Shaping an antibody Fv against CutA

Near the end of a helix in protein CutA from Aphidini aphids sits a lysine, offering a partner both a charged tip and a long hydrocarbon stem. This protein was the target for an antibody Fv that was edited step by step. All structures and binding effects described here were predicted by computer, and none was measured.

Target sequence: MYKCGIHSIVHVTAPSIEFAKSLARGIITKDLAACVNLIPNVTSIYKWKGEVTEDSEILMIIKTRTSRIEDLTNYVKSAHPYEVCEVISTKIENGNIPYLKWISECVPETSEDLVIDANKTDLSETKK

Starting Fv: VH: EVQLVESGGGLVQPGGSLKLSCAASGFTFSNDEMNWVRQAPGKGLEWVARIDAKRFKSDTYYADSVKDRFTISRDDSKNTAYLQMNNLKTEDTAVYYCARRDISSDARTYYWGQGTLVTVSS VL: QTVVTQEPSLTVSPGGTVTLTCGSSTGAVAKRYSPNWVQQKPGQAPRGLIGSINRKVSGTPARFSGSLLGGKAALTLSGVQPEDEAEYYCLLGGIESSVFGGGTKLTVL

Computed backbone of the complex, before any changes:
Amino acid sequence: MYKCGIHSIVHVTAPSIEFAKSLARGIITKDLAACVNLIPNVTSIYKWKGEVTEDSEILMIIKTRTSRIEDLTNYVKSAHPYEVCEVISTKIENGNIPYLKWISECVPETSEDLVIDANKTDLSETKK
Amino acid sequence: EVQLVESGGGLVQPGGSLKLSCAASGFTFSNDEMNWVRQAPGKGLEWVARIDAKRFKSDTYYADSVKDRFTISRDDSKNTAYLQMNNLKTEDTAVYYCARRDISSDARTYYWGQGTLVTVSS
Amino acid sequence: QTVVTQEPSLTVSPGGTVTLTCGSSTGAVAKRYSPNWVQQKPGQAPRGLIGSINRKVSGTPARFSGSLLGGKAALTLSGVQPEDEAEYYCLLGGIESSVFGGGTKLTVL
Repeated sequence: MYKCGIHSIVHVTAPSIEFAKSLARGIITKDLAACVNLIPNVTSIYKWKGEVTEDSEILMIIKTRTSRIEDLTNYVKSAHPYEVCEVISTKIENGNIPYLKWISECVPETSEDLVIDANKTDLSETKK
Repeated sequence: EVQLVESGGGLVQPGGSLKLSCAASGFTFSNDEMNWVRQAPGKGLEWVARIDAKRFKSDTYYADSVKDRFTISRDDSKNTAYLQMNNLKTEDTAVYYCARRDISSDARTYYWGQGTLVTVSS
Repeated sequence: QTVVTQEPSLTVSPGGTVTLTCGSSTGAVAKRYSPNWVQQKPGQAPRGLIGSINRKVSGTPARFSGSLLGGKAALTLSGVQPEDEAEYYCLLGGIESSVFGGGTKLTVL
């Protein structure tokens, strides 16, 4: 039975495809996510320090455990060139169960990570 | 009141080995990235090696100039980072600084030690 | 291979204003970019001046400010003092490496 919210989708925007690929590789090799999609040619329109600004960016869609989002956020912040980078998330409610299980296989929990959803689970003993 | 104190520098012959230590206090050592940066006499700063925080698997990265000769490590129980330097060359002569990067804060600033001198000379 | 470029040297009179720049070989510095700036006085260890989001490190005088100028990061000193004579490094972090600029030697005459 799939428990809602143990996995999440995270959005990050990046200034170039080269940076996005490099950041994605770091995220994957550090076991911070199972998969990162890179969507090029995103037009971002926003206010920055009082000025309406338009940029061309890369959208990164990251699939991971909800329990790892704090580590993922800190890693992205450490490597990202932006003064205030976009790292935002939403919980996955349901989906293809084999794919969701694969996310868990790719992304281990830490000893301090508890599944934060409507149904707590005891996964603290999965580390080795 | 972050403090970083390097030690282990000295005079060594080419081909020799030396191990540097960086004792840290005033922060949660295991949460932070540690770096070694060197400065040859009269030259600029050169990044040498990095070891990531424990939560990022303490992965290590090296400048091309020292790859396969230098090994960075950390002992989180002793709040200490190390740099093992093997097969030293005269161009490795420099002051070696330990530098901590606080990757949890918004500022992500670097905190520097006072450095330890390594001289590689016949 | 990323190269970080800074002016090799600049001269300014006491009380004057000077701007140091930091460029990257991999492209223009975006509007939202915020590199680290490091000061090193003669015979001393480096010290941080400005971190991410242009946040001054504790003890950094108000006359130092970080900004973006012409696609490059910029460090502006307004009302320069004799004690500002130092070498200034721009530091760009990377995923698997960090790159210092060559440094700018600021002479106050």

Binder residues are marked HC for the heavy chain or LC for the light chain, and unmarked residues belong to CutA. Numbering runs sequentially along each chain. Each step was compared with the current lead, initially the starting Fv, which had no reliable placement on the target.

In step 1, when tyrosine in place of HC Arg55, asparagine in place of HC Ser104 and arginine in place of LC Ile95 were introduced, predicted binding weakened. Neither design could be placed with confidence, so contacts offered no explanation. The edits were dropped.

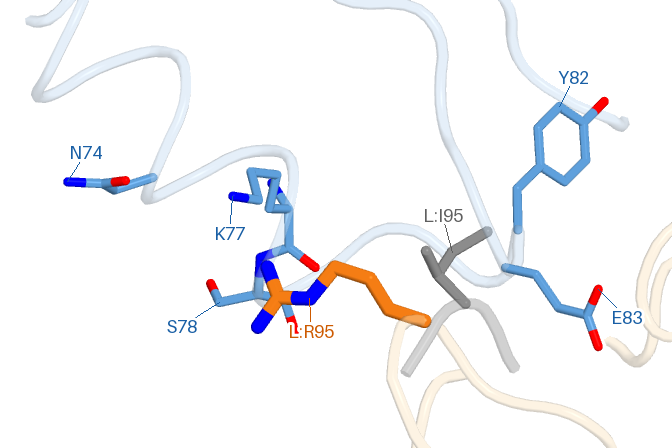
Arginine (orange) in place of LC Ile95 (gray), with target residues including Lys77, Ser78 and Glu83 (blue). These views use one predicted model apiece and draw its polar contacts as dashes; a bond that most other predictions lack is treated as absent in the text.

In the step 2 variant, with threonine in place of HC Arg55, the modelled association was stronger than in the current lead. The Fv now took a definite position, with this CDR-H2 threonine just brushing Arg68, Asp71 and Ser111. A short, neutral side chain may have suited the neighborhood of Arg68 better than another long cation. The edit was kept.

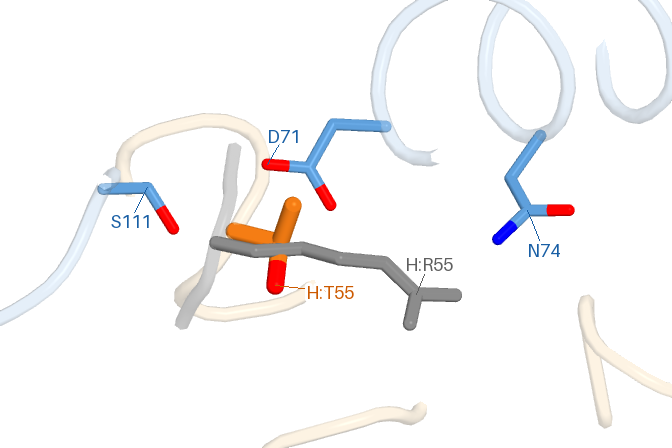
Threonine in place of HC Arg55, with Asp71, Asn74 and Ser111.

Following step 3, which put tyrosine in place of HC Asp52, phenylalanine in place of HC Ile103, glycine in place of HC Arg108 and tyrosine in place of LC Ile95, the complex showed severely impaired predicted binding. HC Asp52 had formed a salt bridge with Lys30, the helix-end lysine. The two CDR-H3 residues had rested against Ser78, and LC Ile95 against Phe19, Ser22 and Leu23. Lost charge pairing or aromatic crowding could explain why the discarded variant had no dependable placement.

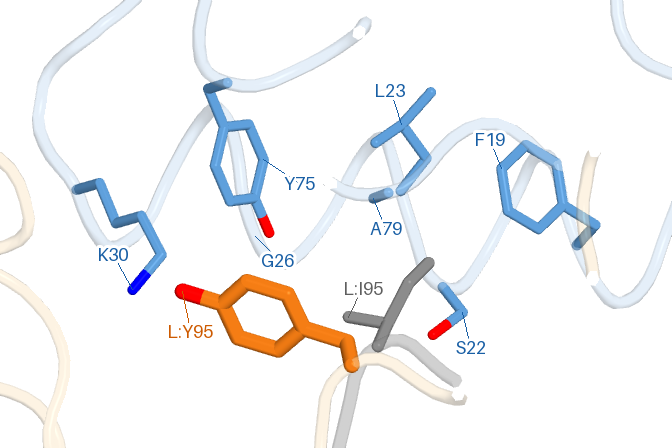
Tyrosine in place of LC Ile95, with Phe19, Ser22 and Leu23.

What happened in step 4, with leucine in place of HC Asp52, arginine in place of HC Lys57 and asparagine in place of LC Arg55, was that computed binding fell sharply. The original residues had supplied, respectively, salt bridges to Lys30 and Asp31 and a hydrogen bond to the Glu83 backbone. With all these polar links disturbed, the Fv's position became uncertain, and the current lead stayed.

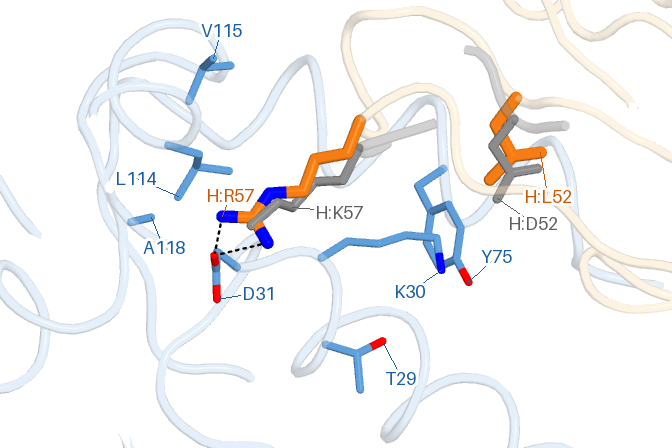
Leucine in place of HC Asp52 and arginine in place of HC Lys57, with Lys30 and Asp31.

Predicted binding after step 5, with glutamate in place of HC Asp52, leucine in place of LC Ile53 and valine in place of LC Asn54, was greatly reduced. No clear arrangement emerged, and the edits were dropped. Glutamate kept its charge but may have been too long to pair well with Lys30. Both LC residues had touched Glu83, and valine could not reproduce the asparagine's hydrogen bond.

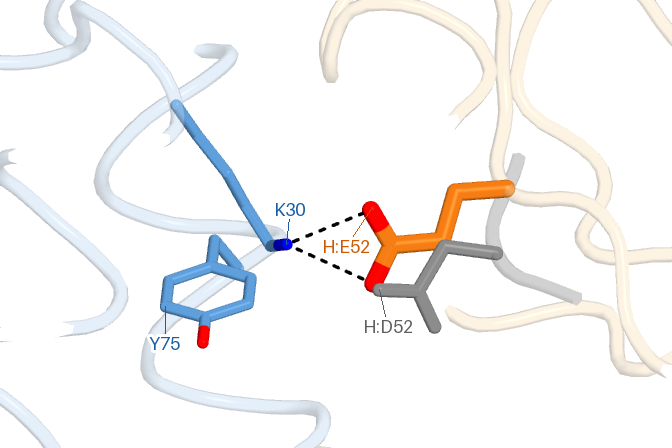
Glutamate in place of HC Asp52, with Lys30 and Tyr75.

When step 6 introduced asparagine in place of HC Arg108 and serine in place of LC Arg55, modelled binding weakened greatly. The HC arginine had lain against Lys77 and Ser78, while the LC arginine had reached the Glu83 backbone. The shorter replacements perhaps could not span those distances. The variant lacked a reliable placement and was set aside.

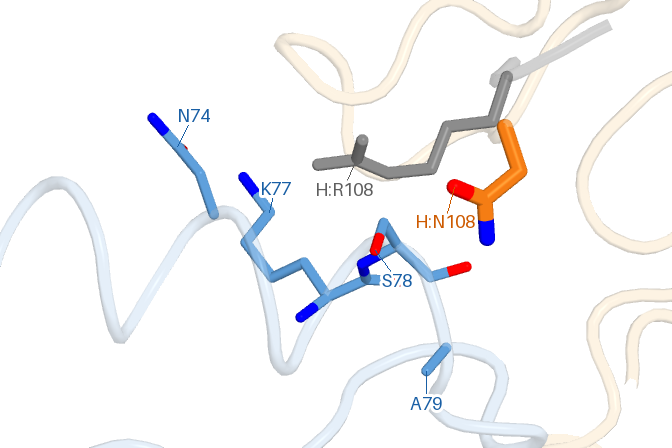
Asparagine in place of HC Arg108, with Lys77 and Ser78.

In the step 7 variant, with phenylalanine in place of LC Lys31 and valine in place of LC Ile53, the predicted association was far weaker. The lysine had hydrogen-bonded to the Pro15 backbone, which a phenyl ring cannot do, and the isoleucine had leaned on Glu83. The new contacts could not be established, and neither edit was kept.

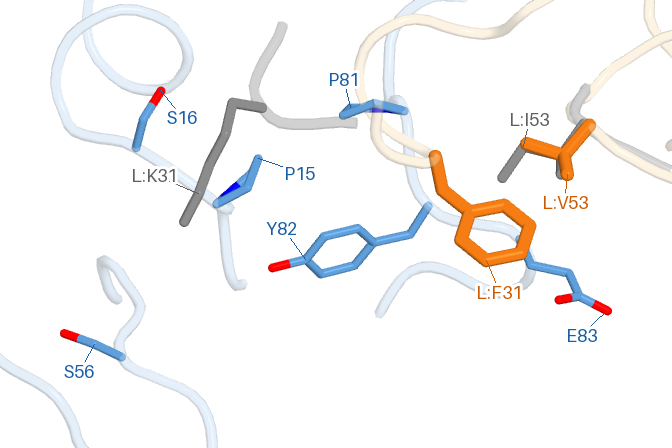
Phenylalanine in place of LC Lys31 and valine in place of LC Ile53, with Pro15, Ser16 and Glu83.

Following step 8, with arginine in place of HC Lys57, histidine in place of LC Tyr33 and valine in place of LC Ile95, computed binding was badly impaired. HC Lys57 had engaged Lys30 and Asp31, LC Tyr33 had grazed Pro81, and LC Ile95 had met the Phe19 helix. Without a trustworthy structure, the cause remained open. The current lead stood.

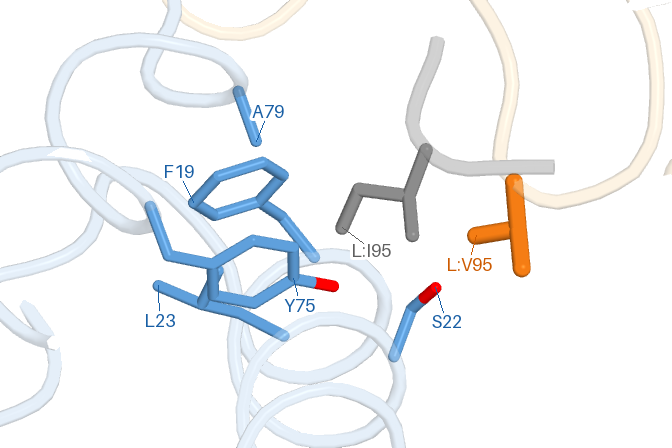
Valine in place of LC Ile95, with Phe19, Ser22 and Leu23.

What happened in step 9, with leucine in place of HC Phe56 and methionine in place of LC Ile95, was that predicted binding dropped steeply. The phenylalanine had nestled against Lys30, Asn74 and Tyr75. Losing its flat ring, or setting a flexible chain beside Phe19, may have loosened the fit. The variant found no definite position and was discarded.

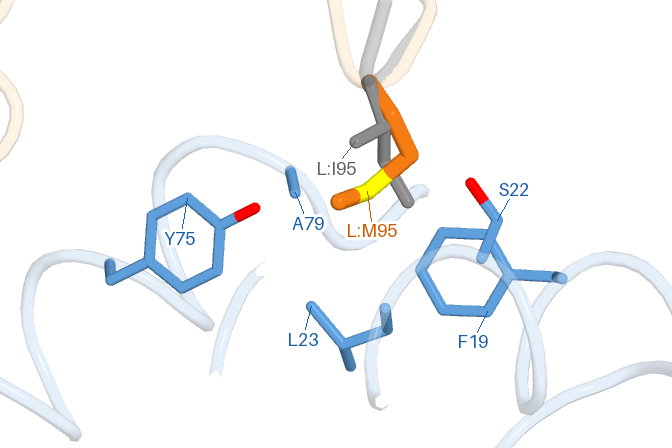
Methionine in place of LC Ile95, with Phe19, Ser22 and Leu23.

Modelled binding after step 10, with glycine in place of LC Arg32 and valine in place of LC Ile95, was improved. Local contacts hardly explained this: valine still met Phe19, Ser22 and Leu23, and glycine, like arginine, only skimmed Phe19 and Pro81. Elsewhere, HC Lys57 gained contact with Leu114, while HC Phe56 lost a backbone hydrogen bond to Lys30. Both edits were kept, and the result suggested that valine had not been the main problem in step 8.

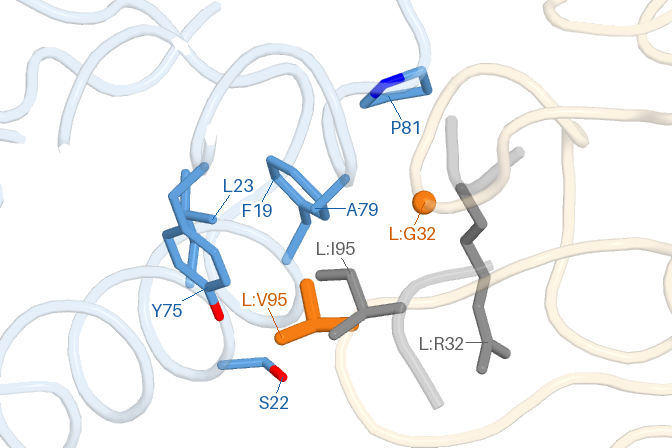
Glycine in place of LC Arg32 and valine in place of LC Ile95, with Phe19, Leu23 and Pro81.

When step 11 introduced histidine in place of HC Arg101, predicted binding weakened drastically. This CDR-H3 arginine had donated a hydrogen bond to the Ser78 backbone, probably beyond histidine's reach. The single edit left the whole placement uncertain, and the arginine stayed.

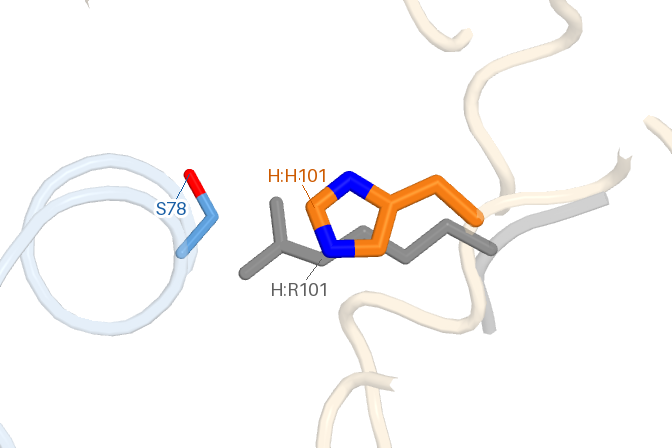
Histidine in place of HC Arg101, with Ser78.

In the step 12 variant, with tyrosine in place of HC Ser58, aspartate in place of LC Lys31 and serine in place of LC Asn54, the computed association was stronger. Tyrosine settled against Ile116, which HC Ser58 had scarcely reached. LC Asp31 gave up Pro15 but retained a backbone hydrogen bond to Ser16, and LC Ser54 preserved the hydrogen bond to Glu83. The added packing may have outweighed the losses. All three edits went forward.

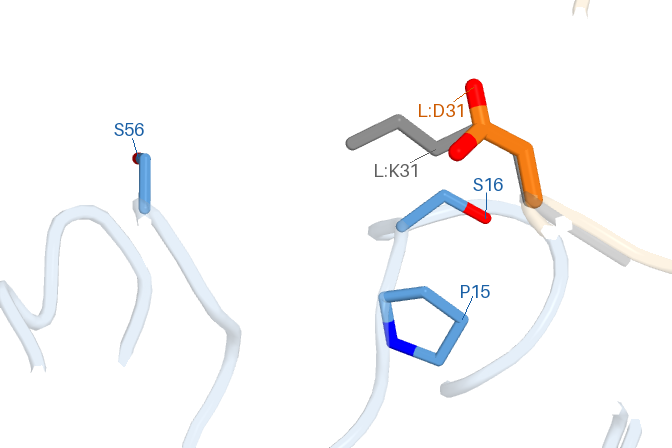
Aspartate in place of LC Lys31, with Pro15 and Ser16.

Following step 13, with tyrosine in place of HC Ser104, threonine in place of LC Gly32 and phenylalanine in place of LC Tyr33, the complex showed impaired predicted binding. HC Tyr104 newly reached Asp71 and Asn74, LC Phe33 lay against the Phe19 helix and Ala79, and LC Thr32 remained peripheral. However, LC Val95 lost Phe19 and LC Asp31 lost its bond to Ser16. The new contacts may have displaced more useful ones, and the edits were dropped.

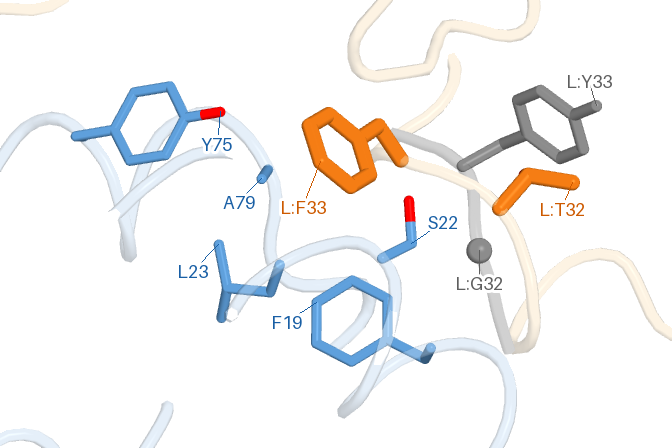
Threonine in place of LC Gly32 and phenylalanine in place of LC Tyr33, with Phe19, Leu23 and Ala79.

What happened in step 14, with tyrosine in place of HC Phe56 and valines in place of LC Pro35, LC Ile53 and LC Gly93, was that modelled binding went up. The ring stayed against Lys30, Leu32 and Tyr75, and its new hydroxyl bonded to the Asp71 backbone. Nearby, HC Thr55 gained hydrogen bonds to Arg68, and HC Lys57 bonded to the Val115 backbone. The valines made little or no target contact, so tyrosine was a plausible contributor, though never tested alone. All four edits were kept.

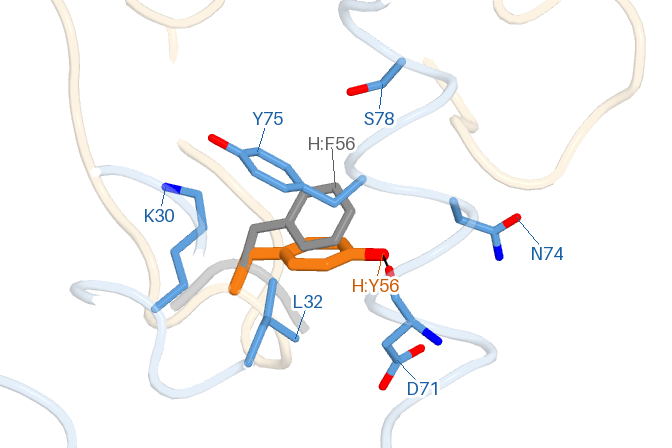
Tyrosine in place of HC Phe56, with Lys30, Leu32, Asp71 and Tyr75.

Predicted binding after step 15, with glycine in place of HC Arg108, was reduced. Glycine removed a positive charge close to Lys77, but also the arginine's packing there and its hydrogen bond to that residue's backbone. Those contacts apparently outweighed the repulsion, and the arginine was retained.

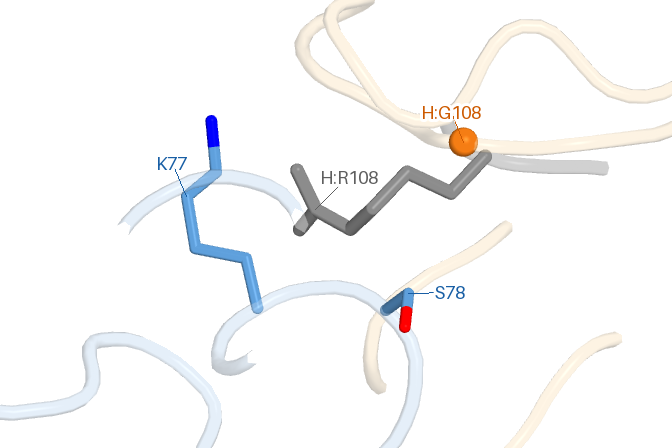
Glycine in place of HC Arg108, with Lys77 and Ser78.

When step 16 introduced serine in place of HC Asn31 and glycine in place of LC Ala30, computed binding weakened. Neither position made firm contact before or after, yet HC Lys54 lost its salt bridge to Glu112, and hydrogen bonds from HC Thr55 to Arg68 and LC Arg55 to Glu83 disappeared. The effect was presumably indirect, and the edits were dropped.

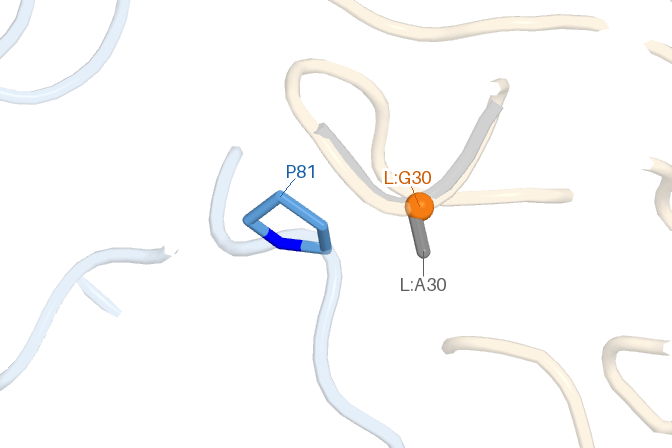
Glycine in place of LC Ala30, with Pro81.

The step 14 design was the best overall, with a confidently modelled interface and far better predicted binding than the start.

Final Fv: VH: EVQLVESGGGLVQPGGSLKLSCAASGFTFSNDEMNWVRQAPGKGLEWVARIDAKTYKYDTYYADSVKDRFTISRDDSKNTAYLQMNNLKTEDTAVYYCARRDISSDARTYYWGQGTLVTVSS VL: QTVVTQEPSLTVSPGGTVTLTCGSSTGAVADGYSVNWVQQKPGQAPRGLIGSVSRKVSGTPARFSGSLLGGKAALTLSGVQPEDEAEYYCLLVGVESSVFGGGTKLTVL

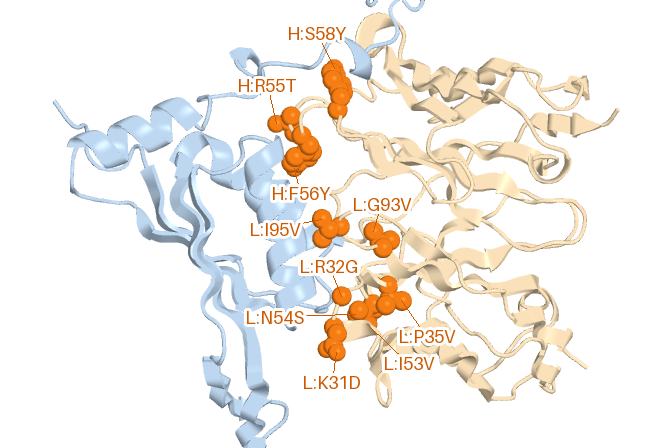
The final complex, with CutA in pale blue, the Fv in pale orange and side chains that differ from the start as orange spheres.

The predictions favored a binder built around Lys30, with the carboxylates of HC Asp52 and HC Asp59 meeting its charge and HC Tyr56 and HC Lys57 lying alongside it. Nearby, they favored a small polar HC Thr55 beside Arg68 and Asp71, lysines at HC 57 and HC 54 for Asp31 and Glu112, and an aromatic HC Tyr58 against Ile116. HC framework contacts extended this surface to Asp122.

The Lys77 and Ser78 backbone called for long hydrogen-bond donors, HC Arg108 and especially HC Arg101, each supported by a single edit. The favored light chain set a compact, branched LC Val95 against Phe19 and Leu23, with polar LC Ser54 and LC Arg55 at Glu83. The predictions argued against shortening the two CDR-H3 arginines and, less certainly because those edits came in groups, against replacing HC Asp52, HC Lys57 or LC Arg55, removing the ring at HC 56, or crowding the Phe19 patch.